The surface this binder covers on ribosomal-protein-alanine N-acetyltransferase, from Actinomycetota, is a stretch of beta strands bordered by a helix and loops. It offers aromatic rings, a patch of leucine and valine, and several charged side chains.

The target sequence is: MGYGEIMSVVLEPMAGRHVDAVSAIDSRCFSRPWSAAQWRTELTAADRTHLVARDSDQVVAHAGTLRVLDELHVTTVAVDPDHEGKGHGTRLCIELLRLGIAAGATAATLEVRAQAHRTQRLYSRLGFAPAGIRSRYYDRPTDDAVIMWLHDLDSPEIVERLDRVAAELLPISDGAAS

The starting design, a helical minibinder of 75 residues, is: SKSKLEKYEFKSDPMTDRLAMILISLLKKYMKKIEENPGLKEKYKKIIKESFESDLDPPVLKEVIEKVLEELEEV

Here is the predicted structure of the unmutated complex.
Amino acid sequence: MGYGEIMSVVLEPMAGRHVDAVSAIDSRCFSRPWSAAQWRTELTAADRTHLVARDSDQVVAHAGTLRVLDELHVTTVAVDPDHEGKGHGTRLCIELLRLGIAAGATAATLEVRAQAHRTQRLYSRLGFAPAGIRSRYYDRPTDDAVIMWLHDLDSPEIVERLDRVAAELLPISDGAAS
Amino acid sequence: SKSKLEKYEFKSDPMTDRLAMILISLLKKYMKKIEENPGLKEKYKKIIKESFESDLDPPVLKEVIEKVLEELEEV
Repeated sequence: MGYGEIMSVVLEPMAGRHVDAVSAIDSRCFSRPWSAAQWRTELTAADRTHLVARDSDQVVAHAGTLRVLDELHVTTVAVDPDHEGKGHGTRLCIELLRLGIAAGATAATLEVRAQAHRTQRLYSRLGFAPAGIRSRYYDRPTDDAVIMWLHDLDSPEIVERLDRVAAELLPISDGAAS
Repeated sequence: SKSKLEKYEFKSDPMTDRLAMILISLLKKYMKKIEENPGLKEKYKKIIKESFESDLDPPVLKEVIEKVLEELEEV
């Protein structure tokens, strides 16, 4: 049944106690993950916001941003492969964008694999649009990076869009029962 | 203004590569702003140092940071 999955997921700031779990997720998602020491350094740096999604006592996803002046740069989004398809990445991104708006960001940007069509559609739902390509940026497998921008991030239109997409992720959806 | 780093290729981990790309994007933006107002140079150099420099940075990121700071100084 899907109740436990919905009820138990909490978004919270990444802290030192999460770093081992974050590193474990990264090892499953990326070929060369950051070390625990690199993550601890990142958590002390200015203008970073890193969140984890926790299902009961298990970290199942994390994402982060770096804000530089009015620009919010999404630096990472990683979902444990065993917990994909449950909206964790989307909810993390929405919360990071909301926090960025509150901190003064007026635009956001990210990079995504050109062949990750589902992920691109997700970012498009949030208001990101393609703005450029970096040829052969990714490996394993080789792929281009699509640069996406969300301008006017703090506009009423974007704030309302984030609220609407977040509402679509609430409990008792038919997708959650699958 | 066009940066020499626009053609910089690096293949490290996703986080390091993303931070390097952010640095290159910021360099282009800040060079243009410094050309419009040279008094901003020290402010932007300080932002780059505070936001990115760490003793634990991978070598490729340290190299990109150094080059960004050099190009900002030269504007």

All structures and binding effects here are computed, and only experiments could confirm them. Each step mutates the binder and is compared with the baseline, the best design up to that point.

What happens when we change aspartate 17 to asparagine, in the binder's first helix? Predicted binding is stronger, and this becomes the baseline. Asp17 lies against target Tyr137 with a backbone hydrogen bond, whereas Asn17 only grazes it. Removing a negative charge may help, but the contacts do not explain the gain.

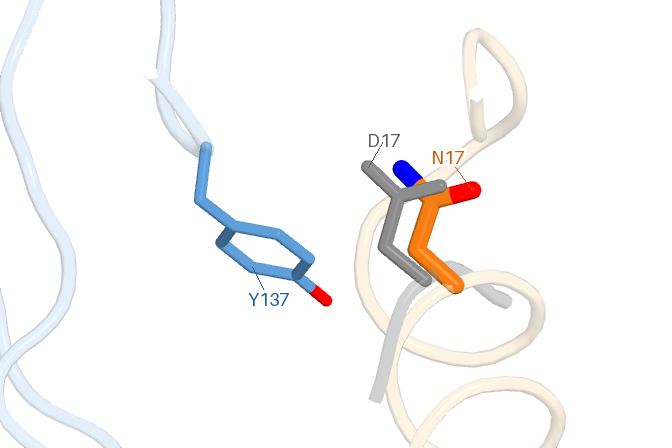
Aspartate 17 to asparagine beside target Tyr137, with the old side chain gray, the new one orange and target residues blue. In every panel, a dashed line is a polar contact in that particular model; the text follows the consensus of the predictions, so the two can differ.

How about aspartate 13 to alanine, in the preceding loop, with leucine 19 to proline in the helix? Computed binding goes down sharply, and no reliable pose emerges. Both original residues touch target Trp34, Asp13 through a hydrogen bond. Alanine lacks that bonding group and proline tends to break helices, so either could be responsible.

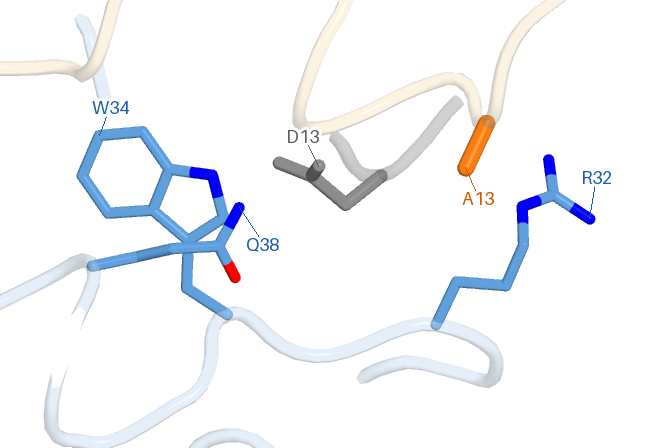
Aspartate 13 to alanine, overlaid on the earlier pose, with target Arg32, Trp34 and Gln38.

What follows from phenylalanine 52 to leucine, in the second helix? The design is predicted to bind far worse and cannot be placed with confidence. The ring rests on target Leu66, and a smaller, branched side chain probably fills that space less well.

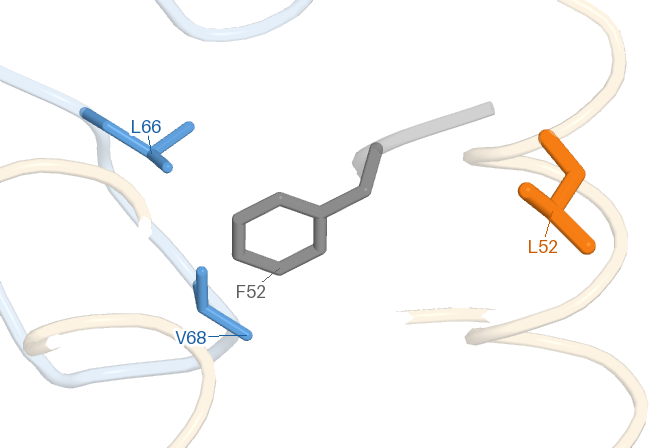
Phenylalanine 52 to leucine, overlaid on the earlier pose, with target Leu66 and Val68.

Suppose we pair arginine 18 to lysine, in the first helix, with serine 51 to phenylalanine, in the second? Predicted binding is weaker. Lysine keeps the salt bridge to target Glu111 but loses arginine's hydrogen bonds to the target backbone at Val74 and Thr109. Phe51 adds contacts around target Leu66 and Val68, yet the pair still falls short.

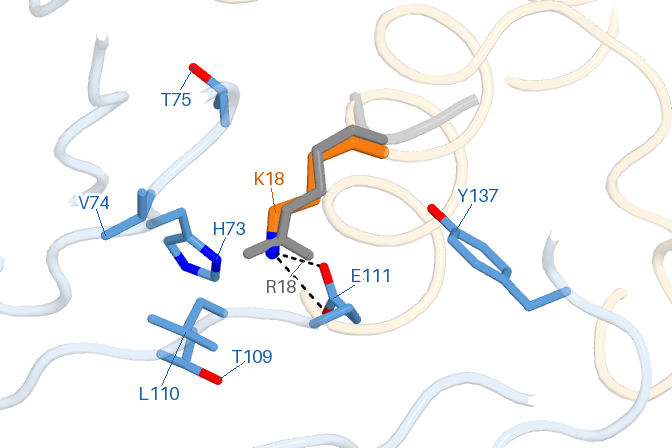
Arginine 18 to lysine among target Val74, Thr75, Thr109 and Glu111.

And tyrosine 30 to phenylalanine, in the first helix, with isoleucine 47 to valine, in the second? Computed binding goes up, so both enter the baseline. Phe30 settles against target Leu69, which tyrosine only brushes, and Val47 keeps its own contact there. Elsewhere, binder Ser54 meets target Ala45, and binder Asp55 gains a salt bridge to target Arg48, though it also nears the target's like-charged Glu42. This step alone cannot divide the credit.

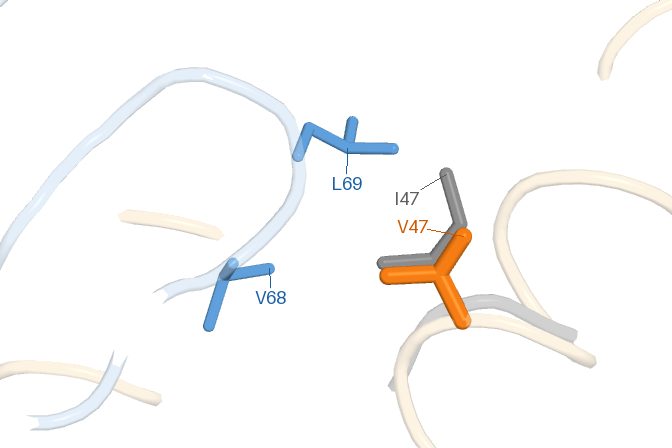
Isoleucine 47 to valine near target Val68 and Leu69.

What if we return phenylalanine 30 to tyrosine and change aspartate 57 to lysine, in the second helix? Predicted binding is about the same, and the baseline stays. Tyr30 eases away from target Leu69, while position 57 only skims target Thr41 with either charge.

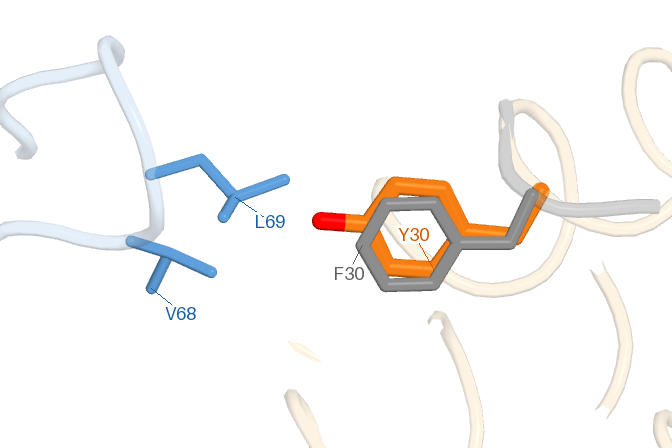
Phenylalanine 30 to tyrosine near target Val68 and Leu69.

What does aspartate 57 to lysine do alone? Computed binding again holds roughly level, and the mutation is left behind. Lys57 finds no lasting partner on the target. Together, these two steps suggest that either ring serves at position 30, making Val47 the likelier source of the earlier gain.

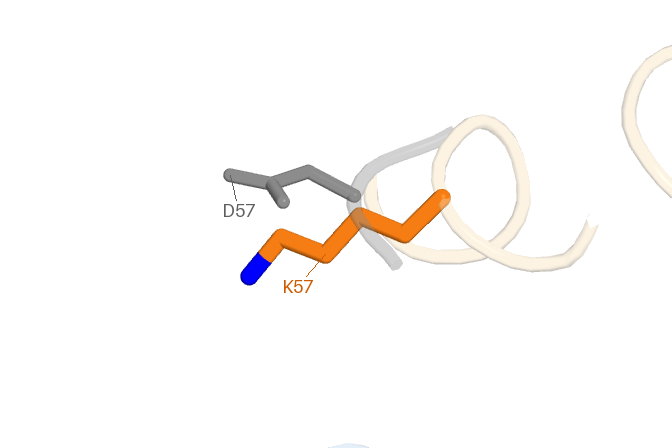
Aspartate 57 to lysine, with no target residue close enough to draw.

Where do lysine 29 to leucine, in the first helix, and tyrosine 44 to aspartate, in the second, take us? Predicted binding is much weaker, with no trustworthy pose. Leucine cannot replace Lys29's salt bridge to target Glu71. Tyr44 hardly reaches target Leu69, but exchanging its ring for a charge might unsettle the binder's own fold.

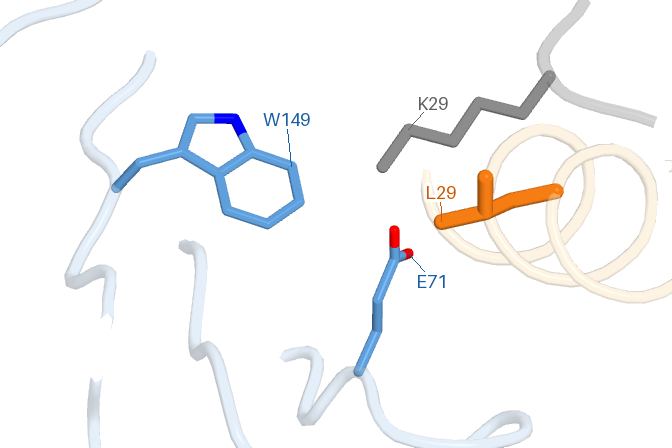
Lysine 29 to leucine, overlaid on the earlier pose, with target Glu71 and Trp149.

How does the design fare with asparagine 17 to tyrosine and, in the second helix, aspartate 55 to tryptophan? It is predicted to bind worse. Trp55 spreads over target Trp34, Gln38, Thr41 and Glu42 but gives up the salt bridge to target Arg48. Position 17 loses its backbone hydrogen bond to target Tyr137, and binder Arg18 its bond to target Thr109. The added bulk apparently does not repay those polar losses.

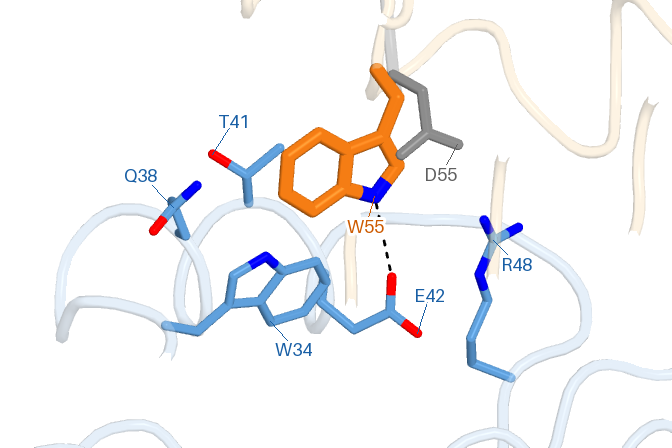
Aspartate 55 to tryptophan among target Trp34, Gln38, Thr41, Glu42 and Arg48.

What about lysine 29 to glutamate with phenylalanine 52 to histidine? Computed binding goes down steeply. Glu29 now faces target Glu71 with a like charge, and the more polar His52 loses hold of target Leu66. Both plausibly hurt, despite a new hydrogen bond from binder Ser25 to target Arg134.

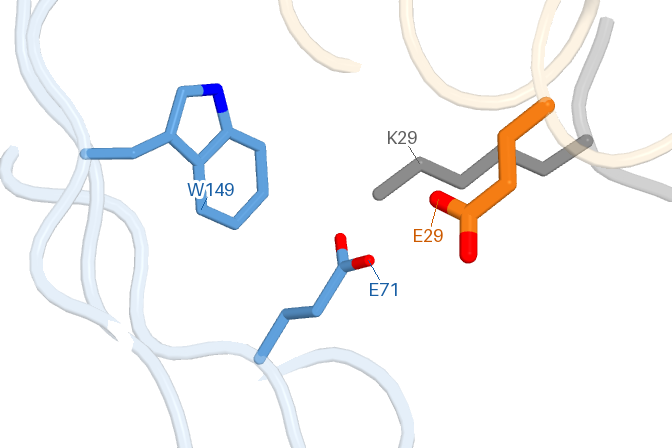
Lysine 29 to glutamate near target Glu71 and Trp149.

What would you expect from valine 60 to arginine, in the third helix? Predicted binding is far weaker. Neither residue holds a contact with the target, yet the binder shifts, and its Ser54 and Asp55 lose their links to target Ala45 and Arg48. A long, charged side chain may disturb the internal packing that positions the second helix.

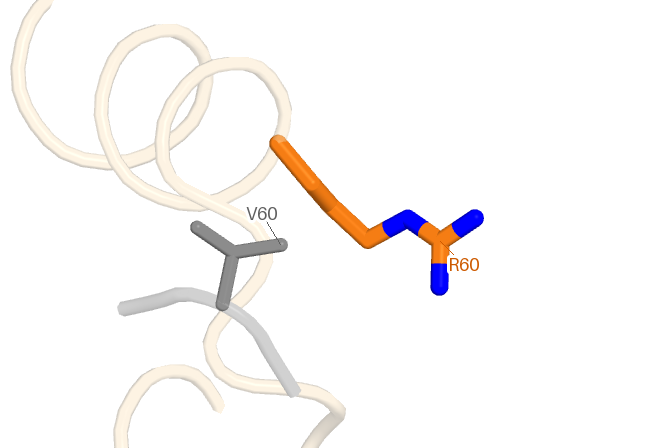
Valine 60 to arginine, with the old binder overlaid on the new pose and no target residue near enough to draw.

And lysine 29 to glycine with serine 51 to alanine? This variant is predicted to bind much worse. Ala51 preserves the backbone hydrogen bond to target Arg48, whereas Gly29 abandons target Glu71. The lost salt bridge and glycine's flexibility within a helix make position 29 the likelier cause, though it is not tested alone.

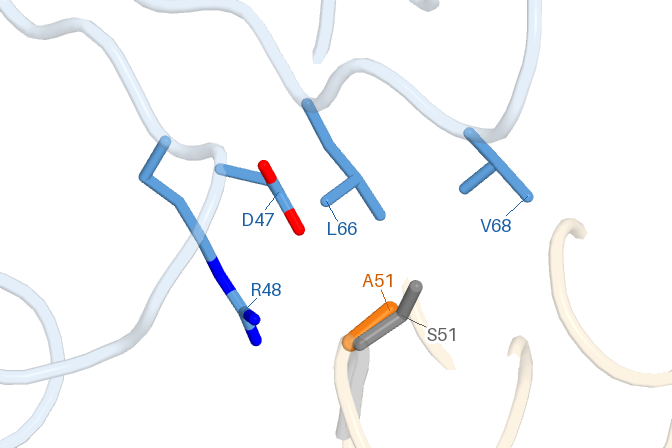
Serine 51 to alanine among target Asp47, Arg48, Leu66 and Val68.

What comes of arginine 18 to leucine? Computed binding goes down a long way. Leucine still touches target Thr75, but it can neither pair with target Glu111 nor donate side-chain hydrogen bonds to the strands. The pose moves, and binder Asp13 lets go of target Trp34, suggesting that arginine anchors its neighbours too.

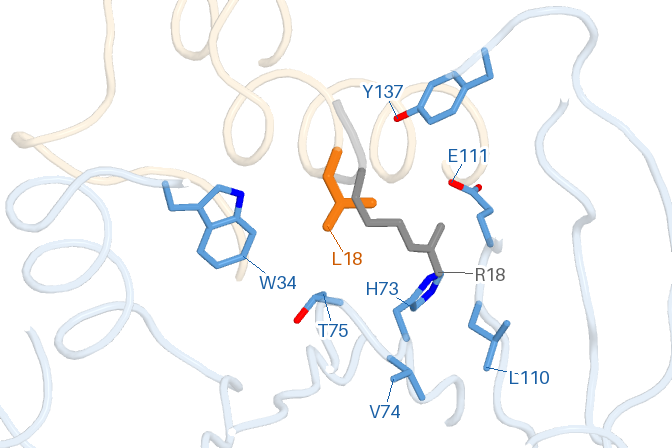
Arginine 18 to leucine among target Trp34, Val74, Thr75 and Glu111.

Suppose we take arginine 18 to valine and, one helical turn along, isoleucine 22 to threonine? Predicted binding is again much weaker. Valine forfeits the salt bridge and the bonds to target Val74 and Thr109. The smaller, more polar Thr22 keeps target His73 but loses target Leu66, which may add to the cost.

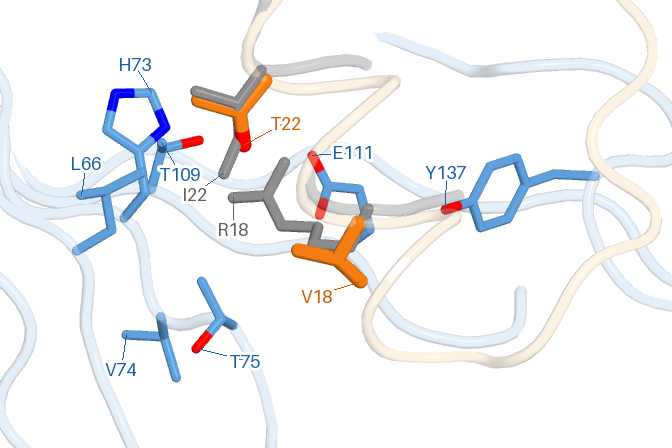
Arginine 18 to valine and isoleucine 22 to threonine, with target Leu66, His73, Thr75 and Glu111.

How do phenylalanine 30 to tyrosine and phenylalanine 52 to leucine behave together? Computed binding goes down. Leu52 does reach target Leu66 this time, but Tyr30 loosens from target Leu69, and the second helix loses its links to target Ala45 and Arg48. Since tyrosine seems tolerated earlier, suspicion falls on the leucine.

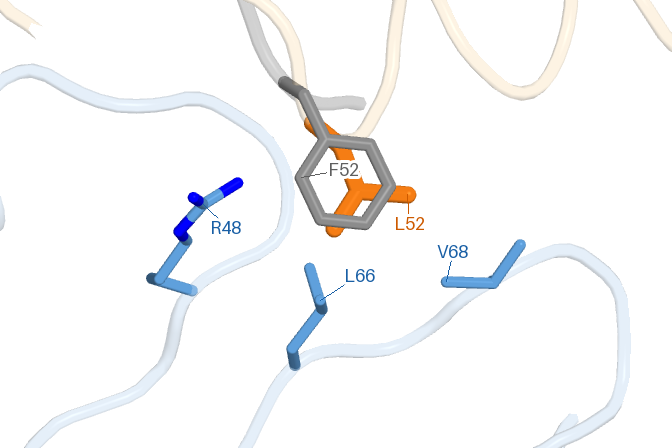
Phenylalanine 52 to leucine near target Arg48, Leu66 and Val68.

What if phenylalanine 30 to tyrosine comes with proline 58 to asparagine, in the loop after the second helix? The design is predicted to bind better and becomes the baseline. Tyr30 has only a light touch on target Leu69, while Asn58 edges toward target Trp34 and Gln38, where proline has no stable contact. Binder Lys11 gains a backbone hydrogen bond to target Arg32, and binder Met21 meets target Glu111. A more flexible loop may let the binder settle, although Asn58 is never tested alone.

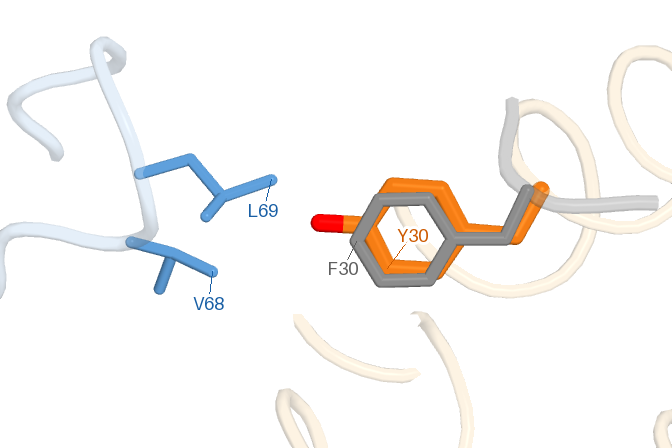
Phenylalanine 30 to tyrosine beside target Val68 and Leu69.

What happens with leucine 26 to alanine and tyrosine 30 to glutamate, both in the first helix? Predicted binding is weaker. Alanine scarcely reaches target Val68, which leucine covers, and glutamate puts a charge near target Leu69. Both seem poorly suited to this greasy patch, and binder Met15 and Met21 also lose contacts.

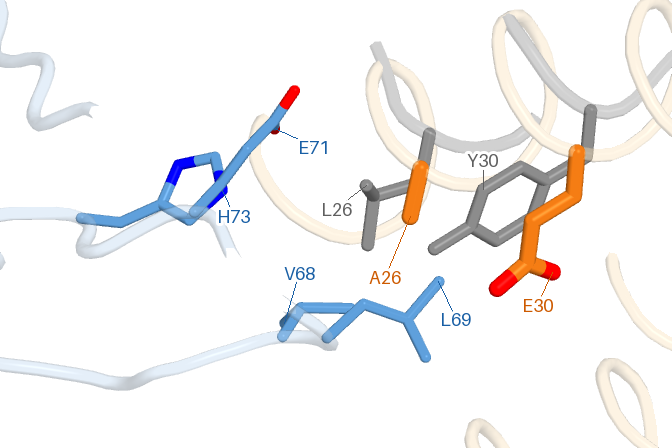
Leucine 26 to alanine and tyrosine 30 to glutamate, with target Val68, Leu69, Glu71 and His73.

The best design overall carries aspartate 17 to asparagine, isoleucine 47 to valine and proline 58 to asparagine, with tyrosine restored at position 30. It is predicted to bind far better than the start, with a confidently modelled interface.

Its sequence is: SKSKLEKYEFKSDPMTNRLAMILISLLKKYMKKIEENPGLKEKYKKVIKESFESDLDNPVLKEVIEKVLEELEEV

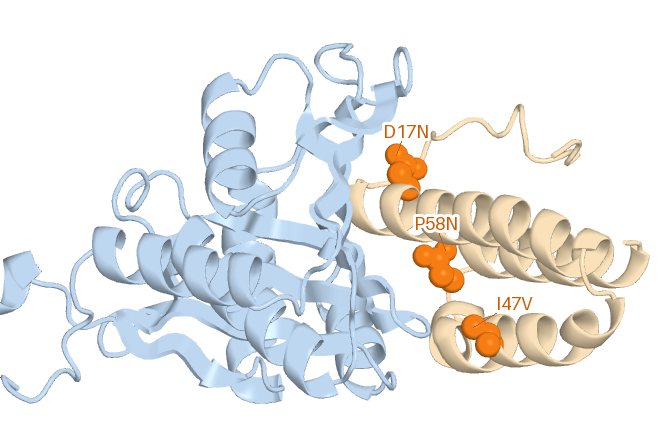
The whole final complex, with the target pale blue, the binder pale orange and side chains that differ from the start as orange spheres.

So what does this target want from a binder? The predictions favor arginine at 18, pairing with target Glu111 while bonding to the strand backbone, and phenylalanine at 52 against target Leu66. Paired mutations suggest, less directly, keeping Lys29 opposite target Glu71, Asp55 opposite target Arg48, Asp13 and Leu19 against target Trp34, and hydrophobic residues at 22 and 26. Around the edges, the favored design has asparagine at 17 and 58 and valine at 47, and either tyrosine or phenylalanine appears acceptable at 30. The predictions argue against proline or glycine within the first helix, acidic residues beside target Glu71 or Leu69, trading polar bonds for bulk, and arginine at binder position 60, even though it lies away from the interface.